The target is ribosomal RNA large subunit methyltransferase H from a Coxiellaceae bacterium: MKITLIAIENSPPAWATSGFETYAKRLPKDYQLTCISIPSIKRSKNASIAQVLEQEGKRILQAIPPGSHVVVLDRLGLTVSTLNISEKLLHWHDHHQDICLLIGGPEGLSEECLKKADTKWSLSALTLPHPLVKVVVAEQLYRAWSIHKNHPYHR

The starting design is a 64-residue minibinder: MSPEFRRKLRIIIALLKQGHSRTEALAEGFKIMNESEYSAFIKLFVQMPAGSKEEFARILEEAL

Backbone model:
Amino acid sequence: MKITLIAIENSPPAWATSGFETYAKRLPKDYQLTCISIPSIKRSKNASIAQVLEQEGKRILQAIPPGSHVVVLDRLGLTVSTLNISEKLLHWHDHHQDICLLIGGPEGLSEECLKKADTKWSLSALTLPHPLVKVVVAEQLYRAWSIHKNHPYHR
Amino acid sequence: MSPEFRRKLRIIIALLKQGHSRTEALAEGFKIMNESEYSAFIKLFVQMPAGSKEEFARILEEAL
Repeated sequence: MKITLIAIENSPPAWATSGFETYAKRLPKDYQLTCISIPSIKRSKNASIAQVLEQEGKRILQAIPPGSHVVVLDRLGLTVSTLNISEKLLHWHDHHQDICLLIGGPEGLSEECLKKADTKWSLSALTLPHPLVKVVVAEQLYRAWSIHKNHPYHR
Repeated sequence: MSPEFRRKLRIIIALLKQGHSRTEALAEGFKIMNESEYSAFIKLFVQMPAGSKEEFARILEEAL
């Protein structure tokens, strides 16, 4: 199972990239976690937020690996526990289902991205400053995997 | 560690001990940090197991 996280971000700070990679490396090869960073579109005086989101959304959709189950991380999505995430990861792993998680920029995700979603989740990590979100999401995926494998990390 | 960063870590620890979620405590702490403090904090954060709030608080206390 491949897990791809797609995030809208401008030049993420080194601590955010290093933090993400540390947790991604802790996951086993059959739970491979990677991040695709898409630069945010320049805000201009003549472009509306809706136009920016639409253009960012098109780039996100083009980056989704074919055959992926699309999960949007959105504040209005279903609130999920680590146990619920763990059960879903086990199910997707056992069915060889690749996963794509979408994190929008500060203004969120386009309507087209939300419509593409097979699942909408709200994670508590979405209340954090944007550069930190991917680090905490990677940690939460590692934690959810640890529960399912009865790893000492959870004990 | 600077005295100011140590004070900010103590705020995070206090929130965790008061029963706030890890995410809530992080959000409050990050509101008052600067870029160098974010970098130092992430080095501590990645050393932590994804354990309980109590384990997180303990690791931060050991760093003080």

The target site combines helices carrying W15, Y23, R26, L132, E139 and R143 with a loop carrying L128 and P129. The binder meets it with helices 2 and 3 and the loop that follows. Every structure and effect on binding here is a computed estimate, not a measurement.

Edits always name binder residues, and each design is compared with the incumbent, the best so far.

## Two sites on helix 3

Q: What does I42M+M48R do?

A: Predicted affinity decreases sharply. Binder I42 rested against target W15, while M48 only grazed target R26 and Y153. The new design cannot be placed reliably, and neither edit can be singled out.

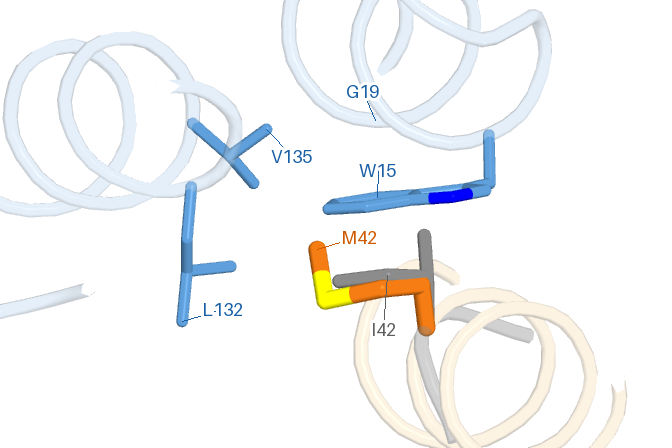
I42M on the earlier pose near target W15, G19, L132 and V135, with the old side chain gray, the new orange and target residues blue. Only one of the repeated predictions is pictured each time, with dashes for its possible hydrogen bonds; some don't hold up in repeat predictions, and the text doesn't count them.

## Charged side chains

Q: How does R22S+E35D fare?

A: It ranks far better and becomes the incumbent. On helix 2, R22 formed a salt bridge with target E139 but sat near the positive R143; serine makes no steady contact. Position 35 still just brushes target W15, and binder M48 gains a backbone hydrogen bond to target R26. Relieved repulsion may outweigh the lost bridge, though neither edit is tested alone.

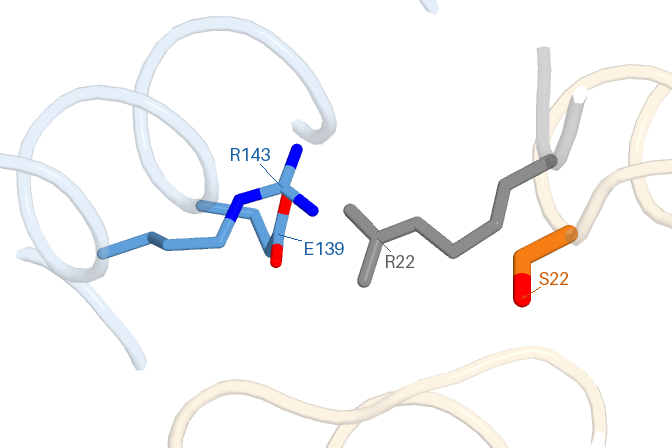
R22S beside target E139 and R143.

## The loop glycine

Q: What follows from G51Q?

A: The design is a much poorer predicted binder, with no dependable pose. G51 only skimmed target E139 and R143, so contacts explain little. The loop may need glycine's backbone freedom.

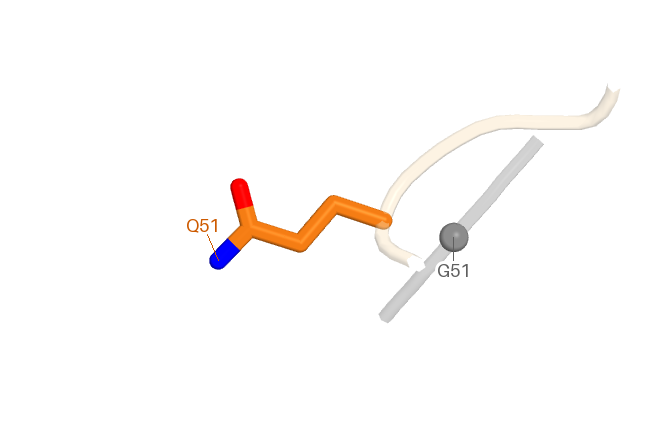
G51Q laid onto the earlier pose, with no target residue close enough to draw.

## Moving a tyrosine

Q: What about Y38L+V46Y?

A: It ranks far worse, and its placement is uncertain. On helix 3, Y38 lay against target W15, and V46 against target T22 and Y23. Losing the first ring or crowding in the second could be responsible.

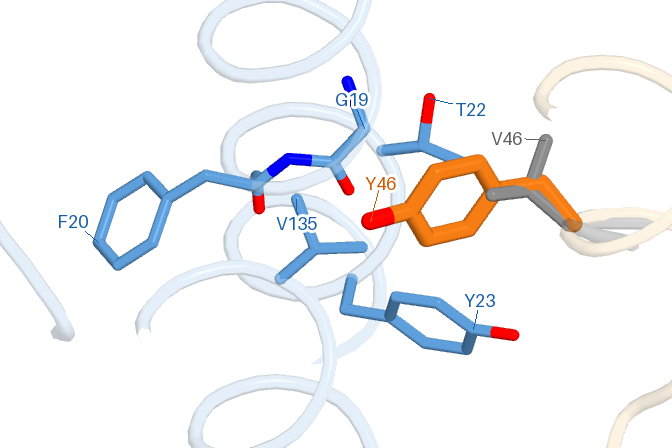
V46Y on the earlier pose among target G19, F20, T22, Y23 and V135.

## Leucine at 45

Q: What does F45L change?

A: Predicted affinity decreases steeply. The helix 3 phenylalanine pressed against target Y23 and E139. With leucine, the binder adopts a different pose, where this residue makes a backbone hydrogen bond to target S124. The ring probably helps fix the binder's orientation.

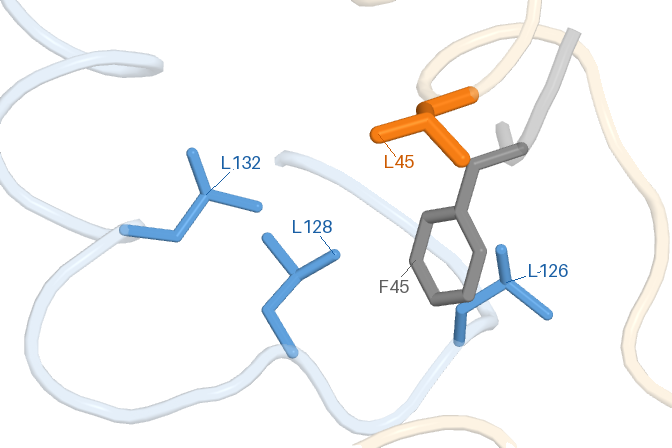
F45L near target L126, L128 and L132, with the old binder laid onto the new pose.

## Valine on helix 2

Q: How does L26V compare?

A: It is a far poorer predicted binder. L26 touched target L132, which the shorter valine seemingly cannot reach. The pose shifts: binder F45, M48 and A50 find new contacts, but T23 leaves target L128 and M48 loses backbone hydrogen bonds to target Y23 and R26.

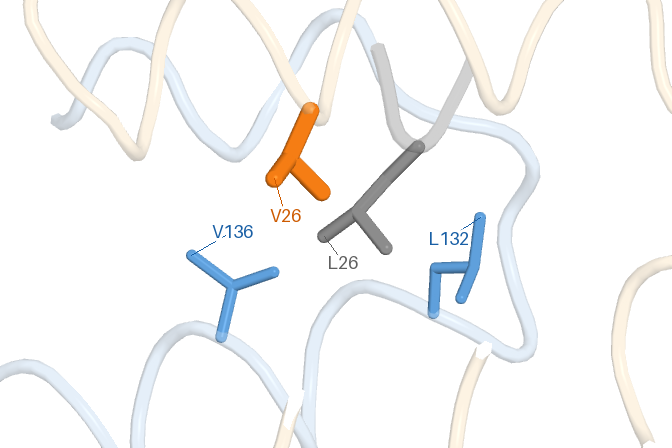
L26V beside target L132 and V136.

## Two branched residues

Q: Where does D35T+A50I land?

A: It ranks far worse, with no trustworthy pose. D35 hardly met target W15, whereas A50 in the loop nestled against target Y142 and R143. Isoleucine may be too bulky there, but its effect is not isolated.

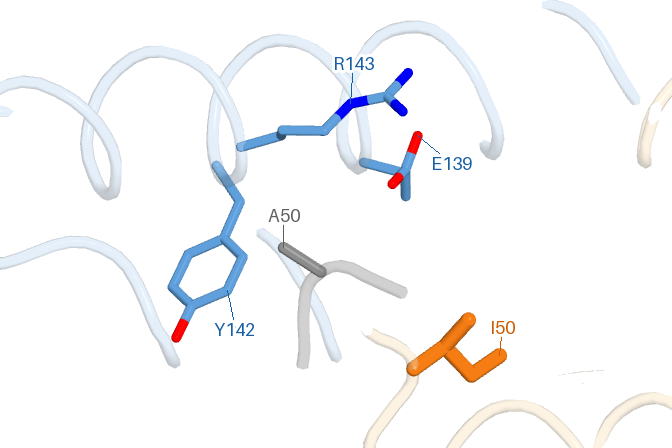
A50I on the earlier pose near target E139, Y142 and R143.

## The helix 3 rings

Q: What comes of Y38F+F45Q?

A: Predicted affinity decreases greatly. F38 keeps target W15 and adds L132. Q45 touches and hydrogen-bonds to target Y23 but gives up E139. Binder S39, M48 and A50 also lose contacts. A polar amide may replace the ring poorly, although either edit could contribute.

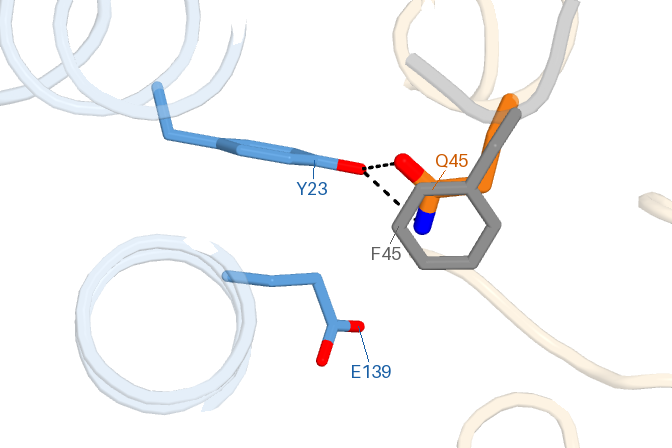
F45Q beside target Y23 and E139.

## Phenylalanine at 42

Q: What is the effect of I42F?

A: The design ranks worse. Phenylalanine retains isoleucine's contact with target W15 and reaches V135, but binder V46 loses target T22. The larger side chain may nudge helix 3 out of its fit.

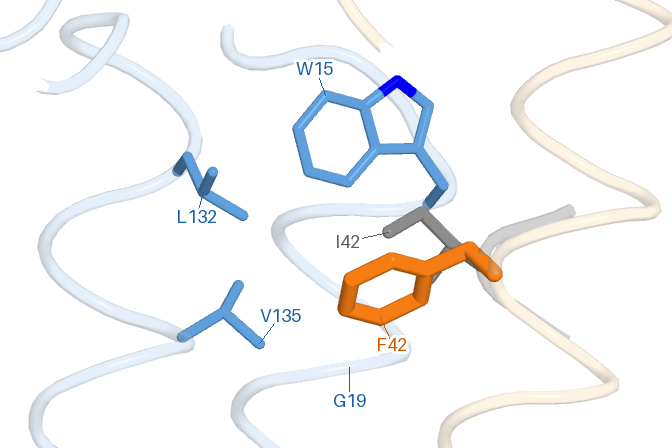
I42F among target W15, G19, L132 and V135.

## The loop proline

Q: How does P49G do?

A: Predicted affinity increases, making this the new incumbent. Proline only grazed target Y23, R26 and Y142. Glycine makes a backbone hydrogen bond to target Y23, and binder A50 gains one to target R143, while M48 loses its bonds to target Y23 and R26. A more flexible loop plausibly settles better against the surface.

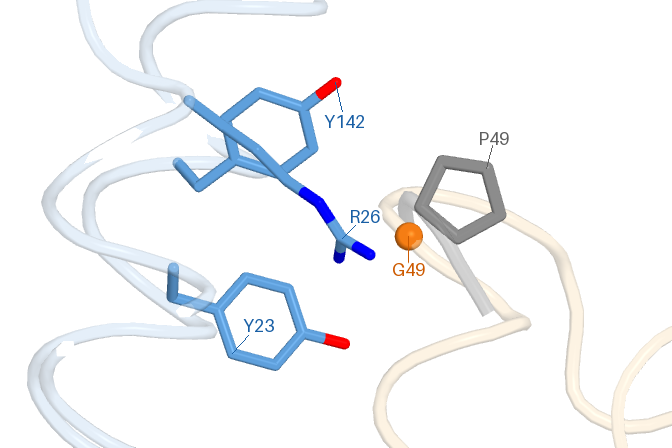
P49G near target Y23, R26 and Y142.

## Glutamate at 42

Q: What happens with I42E?

A: It is a much poorer predicted binder and cannot be positioned with confidence. Isoleucine offered target W15 a nonpolar surface, and burying a charge there is probably costly.

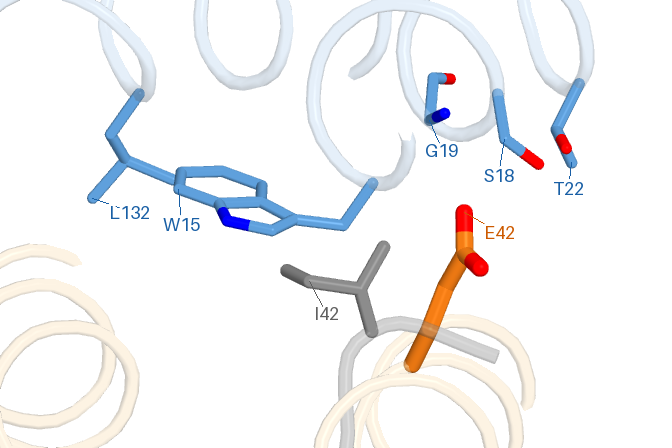
I42E near target W15, S18, G19, T22 and L132.

## Lysine at 38

Q: And Y38K?

A: Predicted affinity decreases. Lysine still touches target W15, though a flexible chain probably covers it less well than a ring. Binder F30 trades target P131 for L132, and binder T23 loses target L128.

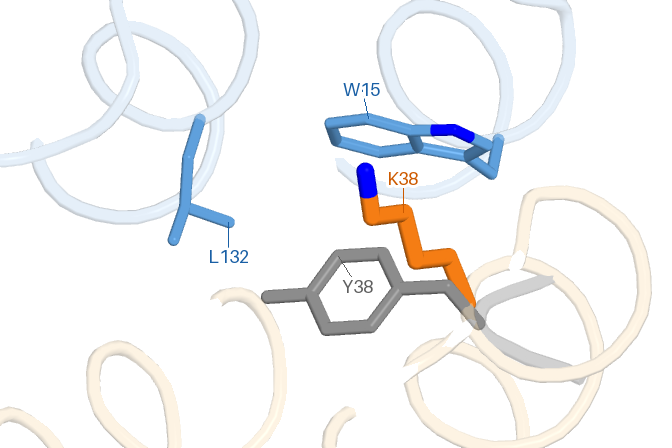
Y38K beside target W15 and L132.

## Serine in the loop

Q: Does A50S make a difference?

A: It ranks about the same, so the incumbent stays. Like alanine, serine sits against target Y142 and R143 and keeps the backbone hydrogen bond to R143. Either small residue appears to fit.

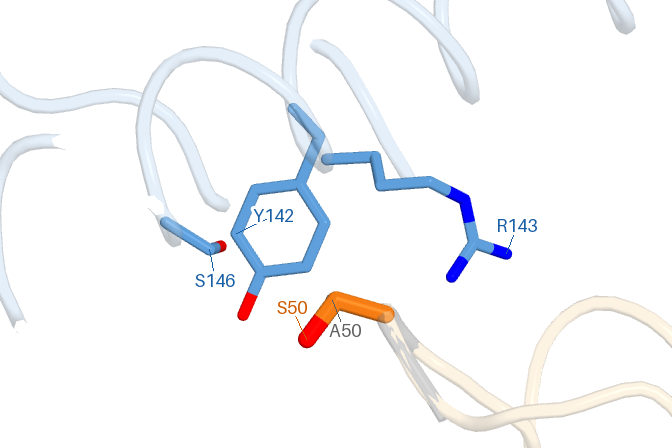
A50S near target Y142, R143 and S146.

## Polar residues on helix 2

Q: What does L26D+F30S bring?

A: Predicted affinity decreases heavily, and no reliable pose emerges. L26 met target L132, and F30 covered target W15, P129 and P131. Two small polar residues presumably match this hydrophobic patch poorly.

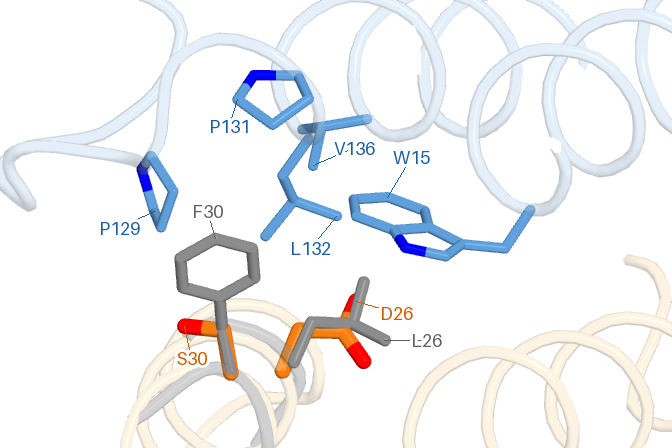
L26D+F30S on the earlier pose near target W15, P129, P131, L132 and V136.

## Around the tryptophan

Q: How does Y38Q+I42M perform?

A: It is a poorer predicted binder. Both positions keep target W15, and methionine adds G19 and V135. However, binder F30 exchanges target P129 and P131 for L132, and binder T23 leaves target L128. The changes resemble those with Y38K, hinting at the lost ring without isolating it.

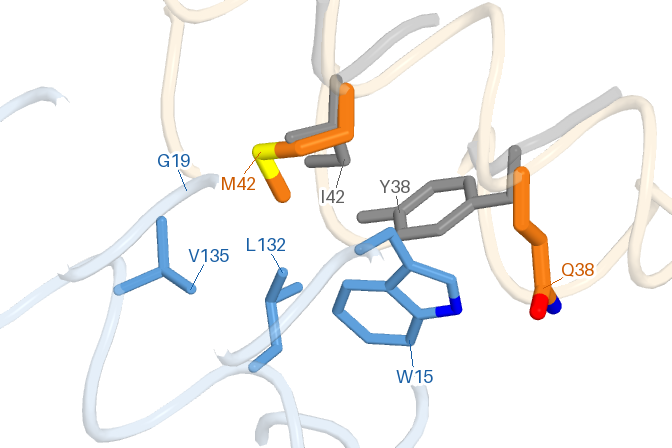
Y38Q+I42M near target W15, G19, L132 and V135.

## Nonpolar swaps on helix 2

Q: What about L26M+F30L?

A: The design ranks far worse. M26 keeps target L132, while L30 keeps W15 and P129 but misses P131. The pose shifts, and binder G49 loses its backbone hydrogen bond to target Y23. Shape seems to matter here as well as hydrophobicity.

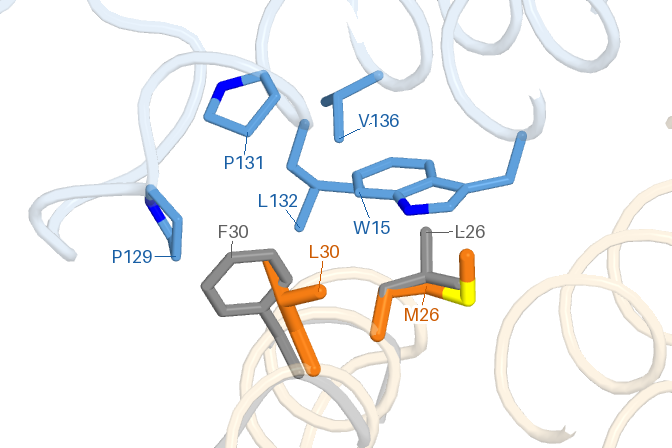
L26M+F30L near target W15, P129, P131, L132 and V136.

## Proline and leucine on helix 3

Q: What results from I42P+F45L?

A: Predicted affinity decreases sharply, leaving the pose uncertain. The original residues touched target W15, Y23 and E139. F45L alone was already costly in an earlier incumbent, and proline may also disrupt the helix.

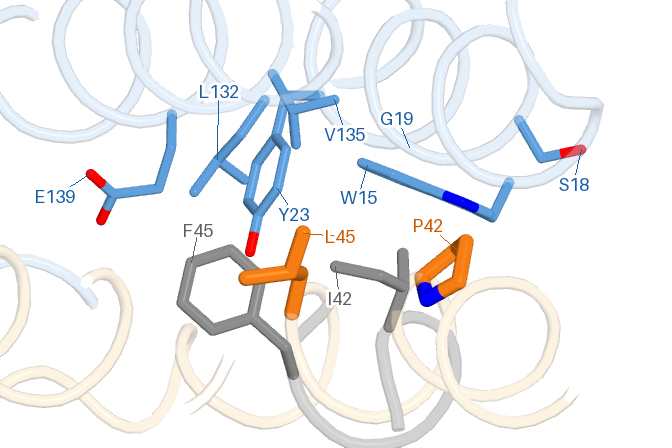
I42P+F45L near target W15, S18, G19, Y23, L132, V135 and E139.

## Trading a methyl group

Q: How does I42V+V46I turn out?

A: It ranks far worse. V42 still touches target W15. I46 keeps target T22 and the backbone hydrogen bond to R26, but exchanges Y23 for G19. These modest contact changes do not readily explain so large a drop.

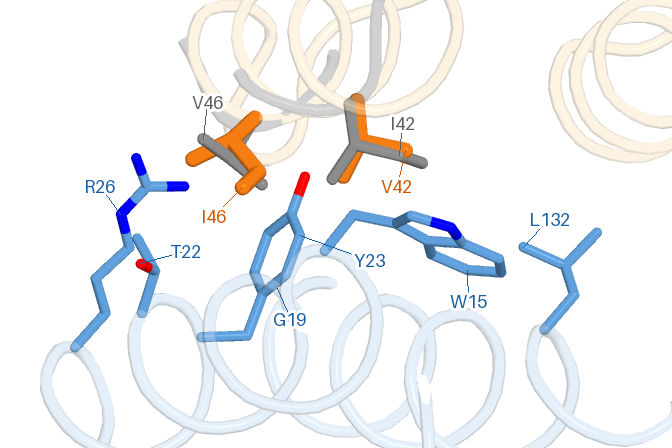
I42V+V46I near target W15, G19, T22, Y23, R26 and L132.

## What the target wants

The best design carries R22S+E35D+P49G and ranks far better than the start, with a confidently predicted interface: MSPEFRRKLRIIIALLKQGHSSTEALAEGFKIMNDSEYSAFIKLFVQMGAGSKEEFARILEEAL

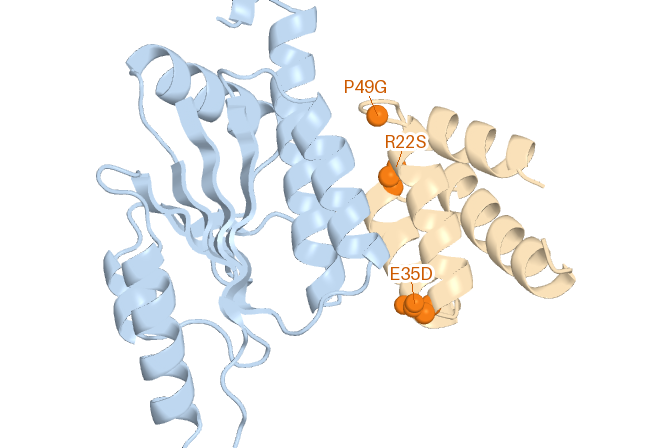
The final complex, with the target pale blue, the binder pale orange and side chains that differ from the start as orange spheres.

The predictions favor a closely fitted hydrophobic face. On helix 2, that means leucine at 26 against target L132 and phenylalanine at 30 over target W15, P129 and P131, supported by binder T23 and E24 along the target loop. On helix 3, they favor tyrosine at 38 and isoleucine at 42 against target W15, phenylalanine at 45 against target Y23 and E139, and valine at 46 against target T22 and Y23. Evidence for positions 30 and 46 comes only from paired edits.

In the binder loop, they favor glycine at 49 and 51 with alanine or serine between, allowing backbone hydrogen bonds to target Y23 and R143. Serine at 22 and aspartate at 35 are favored as a pair.

The things to avoid are charges against target W15, bulky loop residues and probably a positive side chain near target R143. Even conservative swaps on the hydrophobic face tend to lower predicted affinity.